Client: The target is the DUF3284 domain-containing protein from Thomasclavelia.

Target sequence: MKITRTLEITTEEFYDHLEQGIIESIKKTSSKIIKKADIKKGLKYSTTEHDVYTKTSVKILDYQRGNHYKARINSIMDNIIIEYSTREVDKGLEVEFDQIIESFEKKKTNFLMREFSKAVYLGRMTDTLYDMQTKIHNQRNNIKETKIKKENKLLKYIQSKIKETV

Starting minibinder: MSEEEELIIAAKLFIAVADAKENGDPKLLEIARKSLKILKKLPNSDSPPIRYVIYYIEDVLKEN

Co-folded model of the target and the binder:
């Protein structure tokens, strides 16, 4: 299943967000701290799904920072391949998000039930991309606020030094 | 209008668009556009599963 959306983010922001997510997931599950340079084809790690206590195995099948990410995700519930392909366009970052979900591919059901299941998966994929954009936009605001706070602290220090030189 | 009534509307419009797409109905784009107009006016249009039906129909329009 595949969707394409143009996000109002930069290439750097997208791949930084992706890499930070991988680093945090490994730290949370294994208490290991990995570097960005460790995120490459062949990296394997385990993670725990929220509230289910189910271990998930992840293997990076391809990684070209700036262009492409592909991973296999395996659990007792399903086997999934995810793929991001990105391209800069005038309006932002064009993201192609592809998923191959083994349980959906093997599912034998009537047309309408299959089509609705597809609509649900595609909707969740769409939410994933826009949620990522929202998180990145929020991080921008936090960085701006921190910068302003540091500038104000410096100003207050300068003002206090003026008072001391009397 | 109740949330149950909204879900029934969304289900009927989803079925209409999905069947039109599968059968190659020449009115597909007309059915899809009318369905989106109705769905986007629903009070819970920003929530699942109504939001997902809207995404589905929007993607049908993009492919045609």
């Amino acid at each position: 299943m595949k969707i394409t959306r143009t996000l109002e983010i930069t290439t750097e922001e997208f791949y930084d967000h992706l890499e930070q997510g991988i680093i945090e997931s490994i730290k949370k599950t294994s208490s290991k701290i990995i570097k960005k340079a460790d995120i490459k084809k062949g990296l394997k790690y385990s993670t725990t799904e929220h509230d289910v206590y189910t271990k998930t195995s992840v293997k990076i099948l391809d990684y070209q920072r700036g262009n492409h990410y592909k991973a296999r995700i395996n659990s007792i519930m399903d086997n999934i391949i995810i793929e991001y392909s990105t391209r800069e366009v005038d309006k932002g970052l064009e993201v192609e998000f592809d998923q191959i979900i083994e349980s959906f591919e093997k599912k034998k059901t009537n047309f309408l039930m299959r089509e609705f299941s597809k609509a649900v998966y595609l909707g969740r994929m769409t939410d994933t991309l826009y949620d990522m954009q929202t998180k990145i936009h929020n991080q921008r605001n936090n960085i701006k606020e921190t910068k302003i706070k540091k500038e104000n602290k410096l100003l207050k220090y300068i003002q206090s030094k003026i008072k001391e030189t009397v | 209008m109740s949330e149950e009534e909204e879900l029934i509307i969304a289900a009927k419009l989803f079925i209409a668009v999905a069947d039109a797409k599968e059968n190659g109905d020449p009115k597909l784009l007309e059915i899809a556009r009318k369905s989106l107009k109705i769905l986007k006016k629903l009070p819970n249009s920003d929530s699942p599963p109504i939001r997902y039906v809207i995404y589905y129909i929007e993607d049908v329009l993009k492919e045609n």

Every structure and outcome here comes from computational prediction, with no measurement of binding.

What does F14H+A18K+Y56M do?

Consultant: Predicted affinity falls sharply. In the starting binder, Phe14 lies against target Glu115 and Phe116, Ala18 against Phe111, and Tyr56 against Ala119 and Glu115, to which it also hydrogen-bonds. The variant cannot be placed reliably. Disrupting this largely nonpolar patch may be the cause, but no single substitution can be blamed.

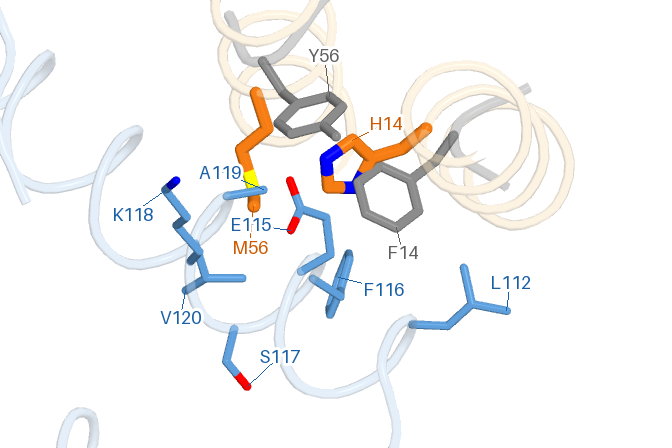
Y56M and F14H overlaid on the earlier pose near target Glu115, Phe116 and Ala119, with old side chains gray, new ones orange and target residues blue. Dashes in these pictures mark polar contacts in a single prediction; the discussion ignores those that don't recur across predictions.

Client: What about P49V?

Consultant: It ranks worse, so the starting design remains the running best. Binder Pro49, in helix 3, only grazes target Phe116, yet with valine the binding arrangement becomes uncertain. Proline may matter more for local backbone shape than for contact.

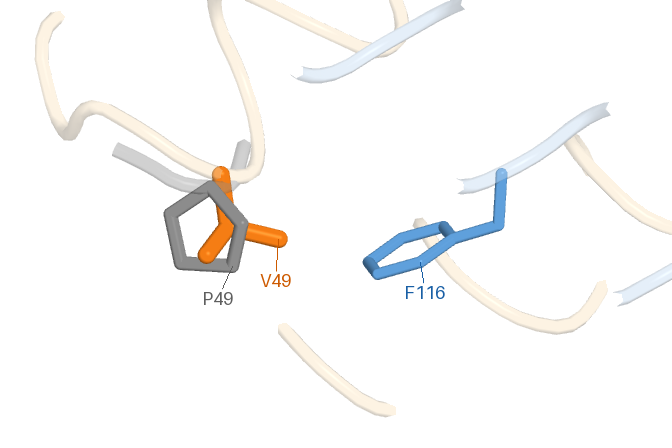
P49V beside target Phe116.

Client: And E22K?

Consultant: Predicted affinity rises, and this becomes the running best. Both glutamate and lysine at this helix 1 position rest against target Phe111, while binder Ala18 loses its packing on that ring. A positive side chain plausibly suits an aromatic neighbor, and the nearby target Glu115, better than a negative one.

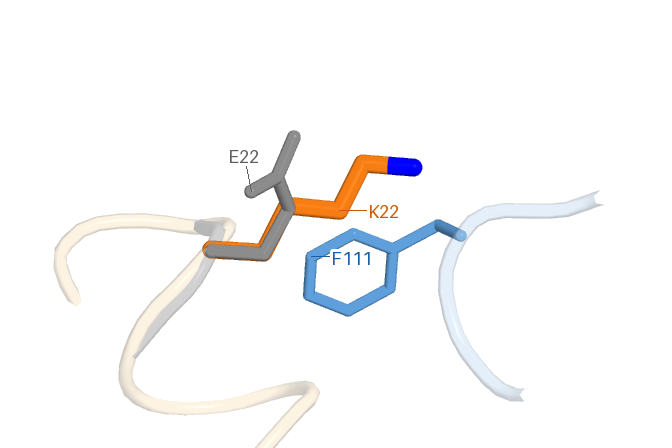
E22K beside target Phe111, with the old binder overlaid on the new pose.

Client: With Lys22 in place, how does N44Y fare?

Consultant: It ranks about the same and is not kept. Binder position 44 lies in a loop, where neither side chain makes lasting contact with the target.

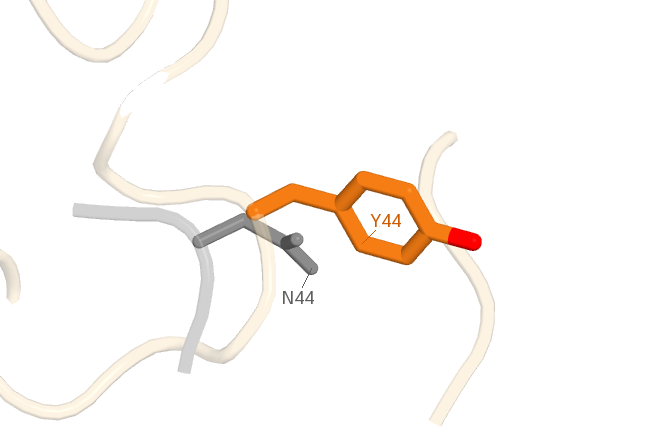
N44Y, with no target residue near enough to show.

Client: What happens with A10V?

Consultant: Predicted affinity increases, and Val10 joins Lys22 in the running best. Neither alanine nor valine at this helix 1 site steadily touches the target, so the contacts do not explain the gain.

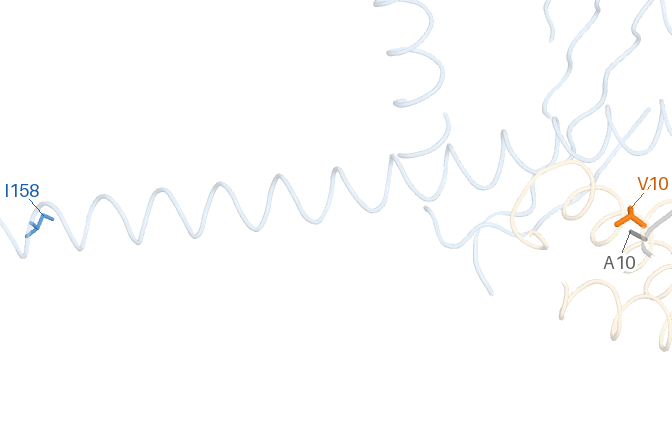
A10V with target Ile158.

Client: And the same exchange at position 18, A18V?

Consultant: It is computed to be unfavorable and is dropped. Binder Ala18 only brushes target Phe111, Leu112 and Glu115, whereas valine packs against them. Binder Phe14 also gains contact with target Leu112 and Ala119, but binder Tyr56 stops packing against Glu115. That loss may offset the added contact.

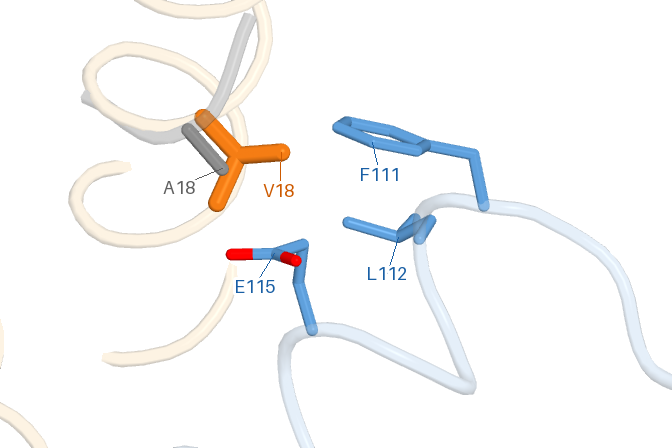
A18V among target Phe111, Leu112 and Glu115.

Client: How does E3Q+P48T+D59Q compare?

Consultant: It ranks worse. Binder positions 3 and 48 have no steady target contact before or after. In helix 3, Asp59 forms a salt bridge with target Arg5, while neutral Gln59 lies against Leu122 instead. The binder shifts: its Tyr55 loses contact with target Gly123 and a hydrogen bond to Asp127, and its Lys21 approaches the similarly charged target Lys118. The missing salt bridge is a plausible cause, though it is not isolated.

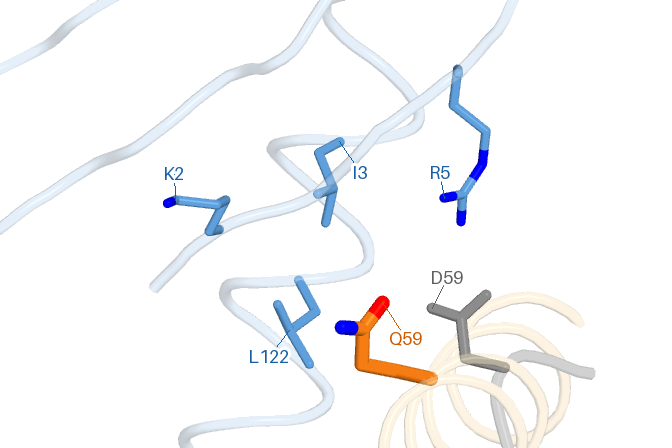
D59Q near target Arg5 and Leu122.

Client: What does Y52A do?

Consultant: Predicted affinity decreases greatly. Binder Tyr52, in helix 3, spreads across target Val120, Gly123, Arg124 and Asp127 and hydrogen-bonds to that aspartate. Alanine offers neither ring nor hydroxyl, and no dependable complex emerges, suggesting that the tyrosine is an anchor.

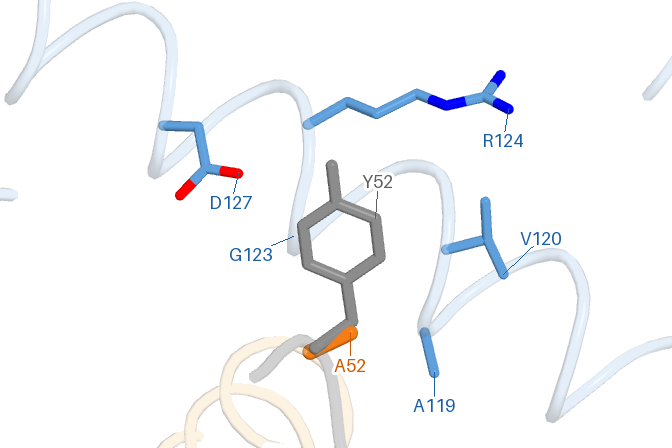
Y52A facing target Val120, Gly123, Arg124 and Asp127.

Client: And I15M+K22Y+Y55A?

Consultant: This variant is expected to be a much weaker binder. In the running best, Ile15 meets target Leu112, Lys22 meets Phe111, and Tyr55 lies along Gly123 and Thr126 while hydrogen-bonding to Asp127. With all three replaced, the binder's placement is uncertain. Removing the tyrosine ring could be costly, but the other substitutions may contribute.

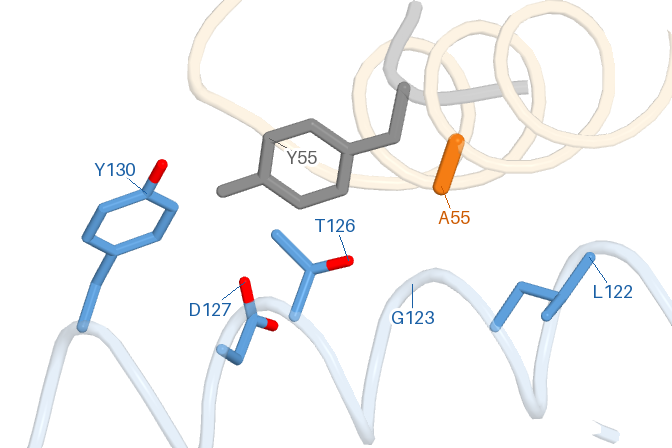
Y55A near target Gly123, Thr126 and Asp127.

Client: What about F14M+K21R+Y56K?

Consultant: It ranks far worse. The binder gives up the rings of Phe14 and Tyr56, which cover target Glu115, Phe116 and Ala119, and the lysine that forms a salt bridge with Glu115. Arginine and the new lysine could in principle pair with that glutamate, but no convincing pose results. Positive charge apparently cannot replace the original fit.

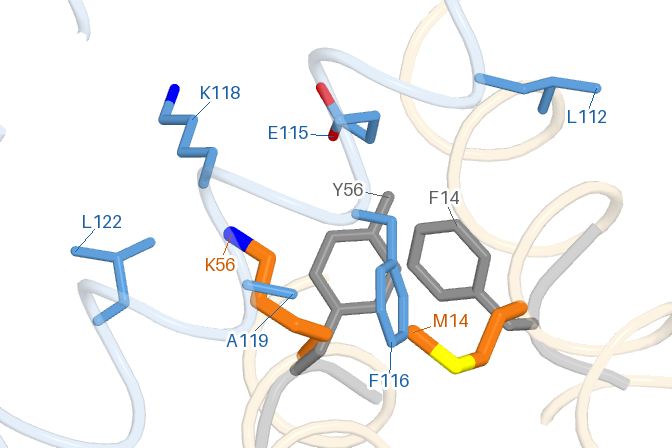
F14M and Y56K overlaid on the earlier pose near target Glu115, Phe116 and Ala119.

Client: How does D19E+Y56N+D59E do?

Consultant: Predicted affinity falls steeply. Binder position 19 still skims target Phe111 and Leu112, and Glu59 preserves the salt bridge to target Arg5. Binder Asn56 still touches target Ala119 but lacks tyrosine's packing and hydrogen bond with Glu115, and the salt bridge from binder Lys21 disappears too. Letting go of Glu115 is the likeliest explanation.

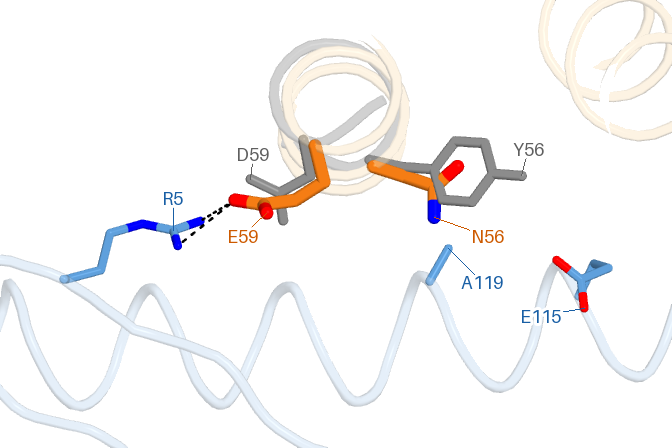
Y56N and D59E with target Arg5, Glu115 and Ala119.

Client: And D19E+Y52L+K62Q?

Consultant: It is computed to be highly unfavorable. Replacing binder Lys62 removes a positive charge near target Arg5, and binder Asp19 is peripheral, but leucine lacks the flat ring and hydroxyl that Tyr52 presents to target Asp127. The variant has no trustworthy pose. This agrees with Y52A, although the substitutions cannot be separated here.

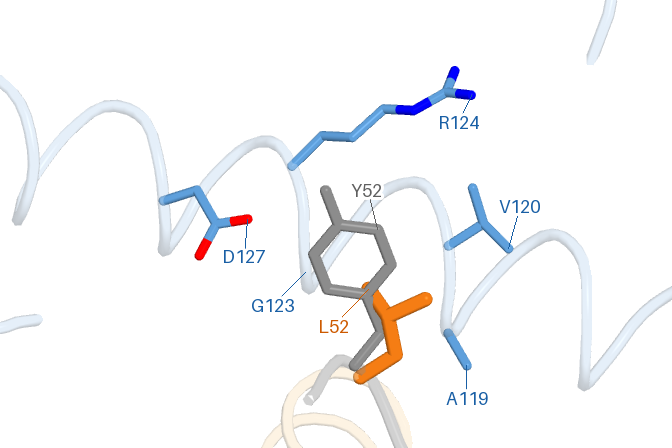
Y52L facing target Val120, Gly123, Arg124 and Asp127.

Client: What does E3Q do alone?

Consultant: Predicted affinity is essentially unchanged, and Glu3 stays. Neither residue at this helix 1 position engages the target, which suggests that the earlier loss with E3Q+P48T+D59Q arises from its other substitutions.

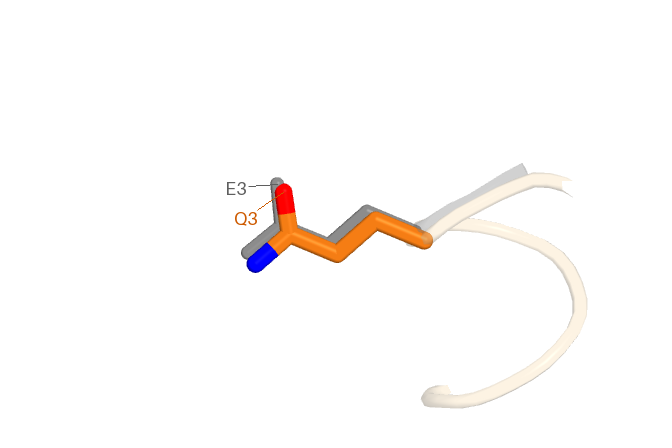
E3Q, with no target residue near enough to show.

Client: And Y56Q?

Consultant: It ranks far worse. Binder Tyr56 reaches from helix 3 to lie against target Glu115 and Ala119 and hydrogen-bond to the glutamate. With glutamine, the complex is no longer predicted with confidence. Glutamine can also donate hydrogen bonds, so the ring's reach and surface probably matter.

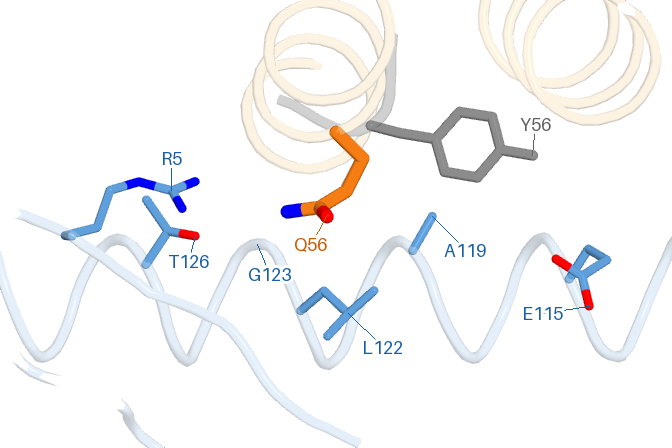
Y56Q near target Glu115, Ala119 and Leu122.

Client: What happens with A16E+A18V+P48T?

Consultant: Predicted affinity rises, and all three enter the running best. Binder Val18 again packs against target Phe111, Leu112 and Glu115, while positions 16 and 48 remain without steady contact. Binder Phe14 gains target Leu112, and binder Lys62 hydrogen-bonds to the backbone of target Thr4. Against that, binder Tyr55 loses its hydrogen bond to target Asp127, and binder Lys21 nears target Lys118.

Since A18V alone ranks worse, the gain seems to need one or both companions. Binder Tyr56 keeps its packing against target Glu115 this time, which may help.

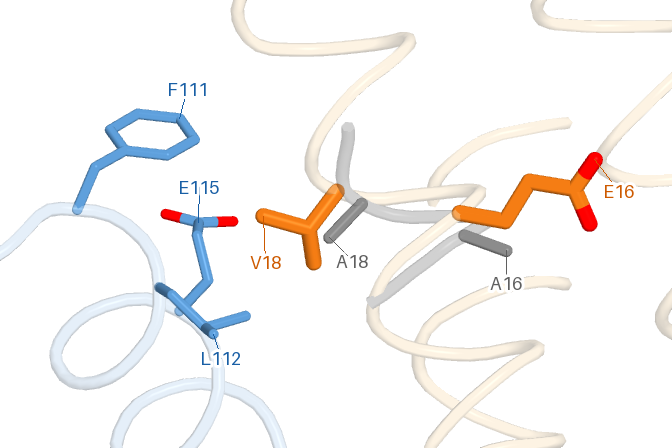
A18V and A16E, shown with target Phe111, Leu112 and Glu115.

Client: From that design, what does K21Y do?

Consultant: Predicted affinity decreases sharply. Binder Lys21, in helix 1, forms a salt bridge with target Glu115 despite sitting near Lys118. Tyrosine rests against target Phe111 instead. The charge pair appears to be worth much more than the aromatic contact and relief from repulsion.

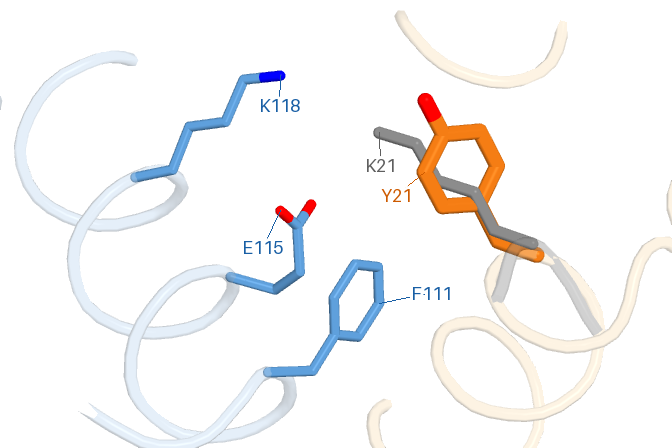
K21Y with target Phe111, Glu115 and Lys118.

Client: How about V18W?

Consultant: The variant is expected to be a far weaker binder. Binder Val18 fits among target Phe111, Leu112 and Glu115, whereas tryptophan leaves no reliable binding arrangement. Its double ring is probably too bulky for the space.

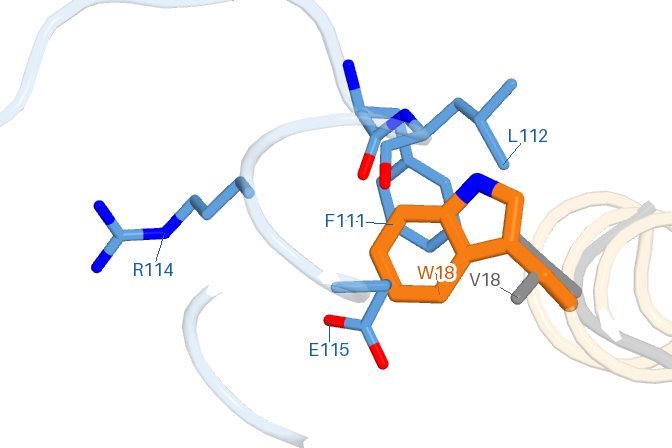
V18W overlaid on the earlier pose near target Phe111, Leu112, Arg114 and Glu115.

Client: And K22L?

Consultant: It ranks far worse, so Lys22 stays. Leucine lies against target Phe111 just as lysine does, so the contacts alone do not explain the loss. Lysine also outranks glutamate here, suggesting that positive charge matters, perhaps through attraction to the aromatic ring.

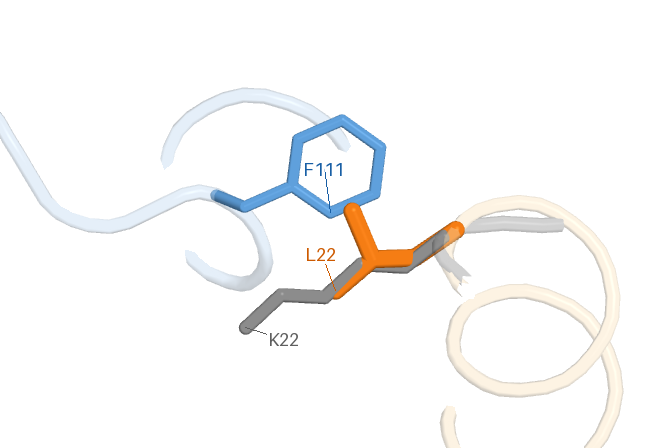
K22L beside target Phe111.

Client: Which design is best overall?

Consultant: It is the one carrying A10V+A16E+A18V+E22K+P48T, which ranks far better than the start and has a confidently predicted interface.

Its sequence: MSEEEELIIVAKLFIEVVDAKKNGDPKLLEIARKSLKILKKLPNSDSTPIRYVIYYIEDVLKEN

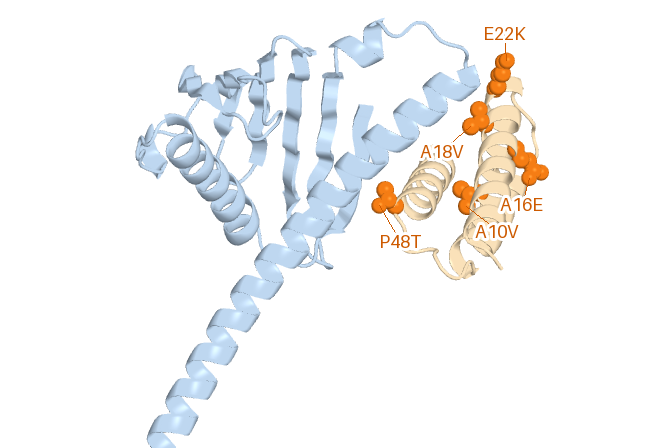
The whole final complex, with the target pale blue, the binder pale orange and side chains that differ from the start as orange spheres.

Client: What does this target want from a binder?

Consultant: The predictions favor two binder helices laid along the target's helical surface from Phe111 to Asp127. On helix 1, nonpolar Phe14, Ile15 and Val18 cover the patch around target Phe111, Leu112 and Phe116. Position 18 is best kept modest in size, with valine favored only in the variant that also has Glu16 and Thr48. Lysine is preferred at 21, to pair with target Glu115, and at 22, beside Phe111. Val10 helps without steady contact.

On helix 3, the clearest preferences are tyrosines at 52 and 56, each combining ring packing with a hydrogen bond, to target Asp127 and Glu115 respectively. Binder Arg51 pairs with target Asp127, Tyr55 rests on Thr126, an acidic residue at 59 pairs with Arg5, and Lys62 reaches the Thr4 backbone, though no variant isolates their contributions.

The predictions argue against replacing Tyr52 or Tyr56 with smaller side chains, crowding position 18, or trading the lysines at 21 and 22 for uncharged, greasier residues. Above all, they favor keeping hold of target Glu115 and Asp127.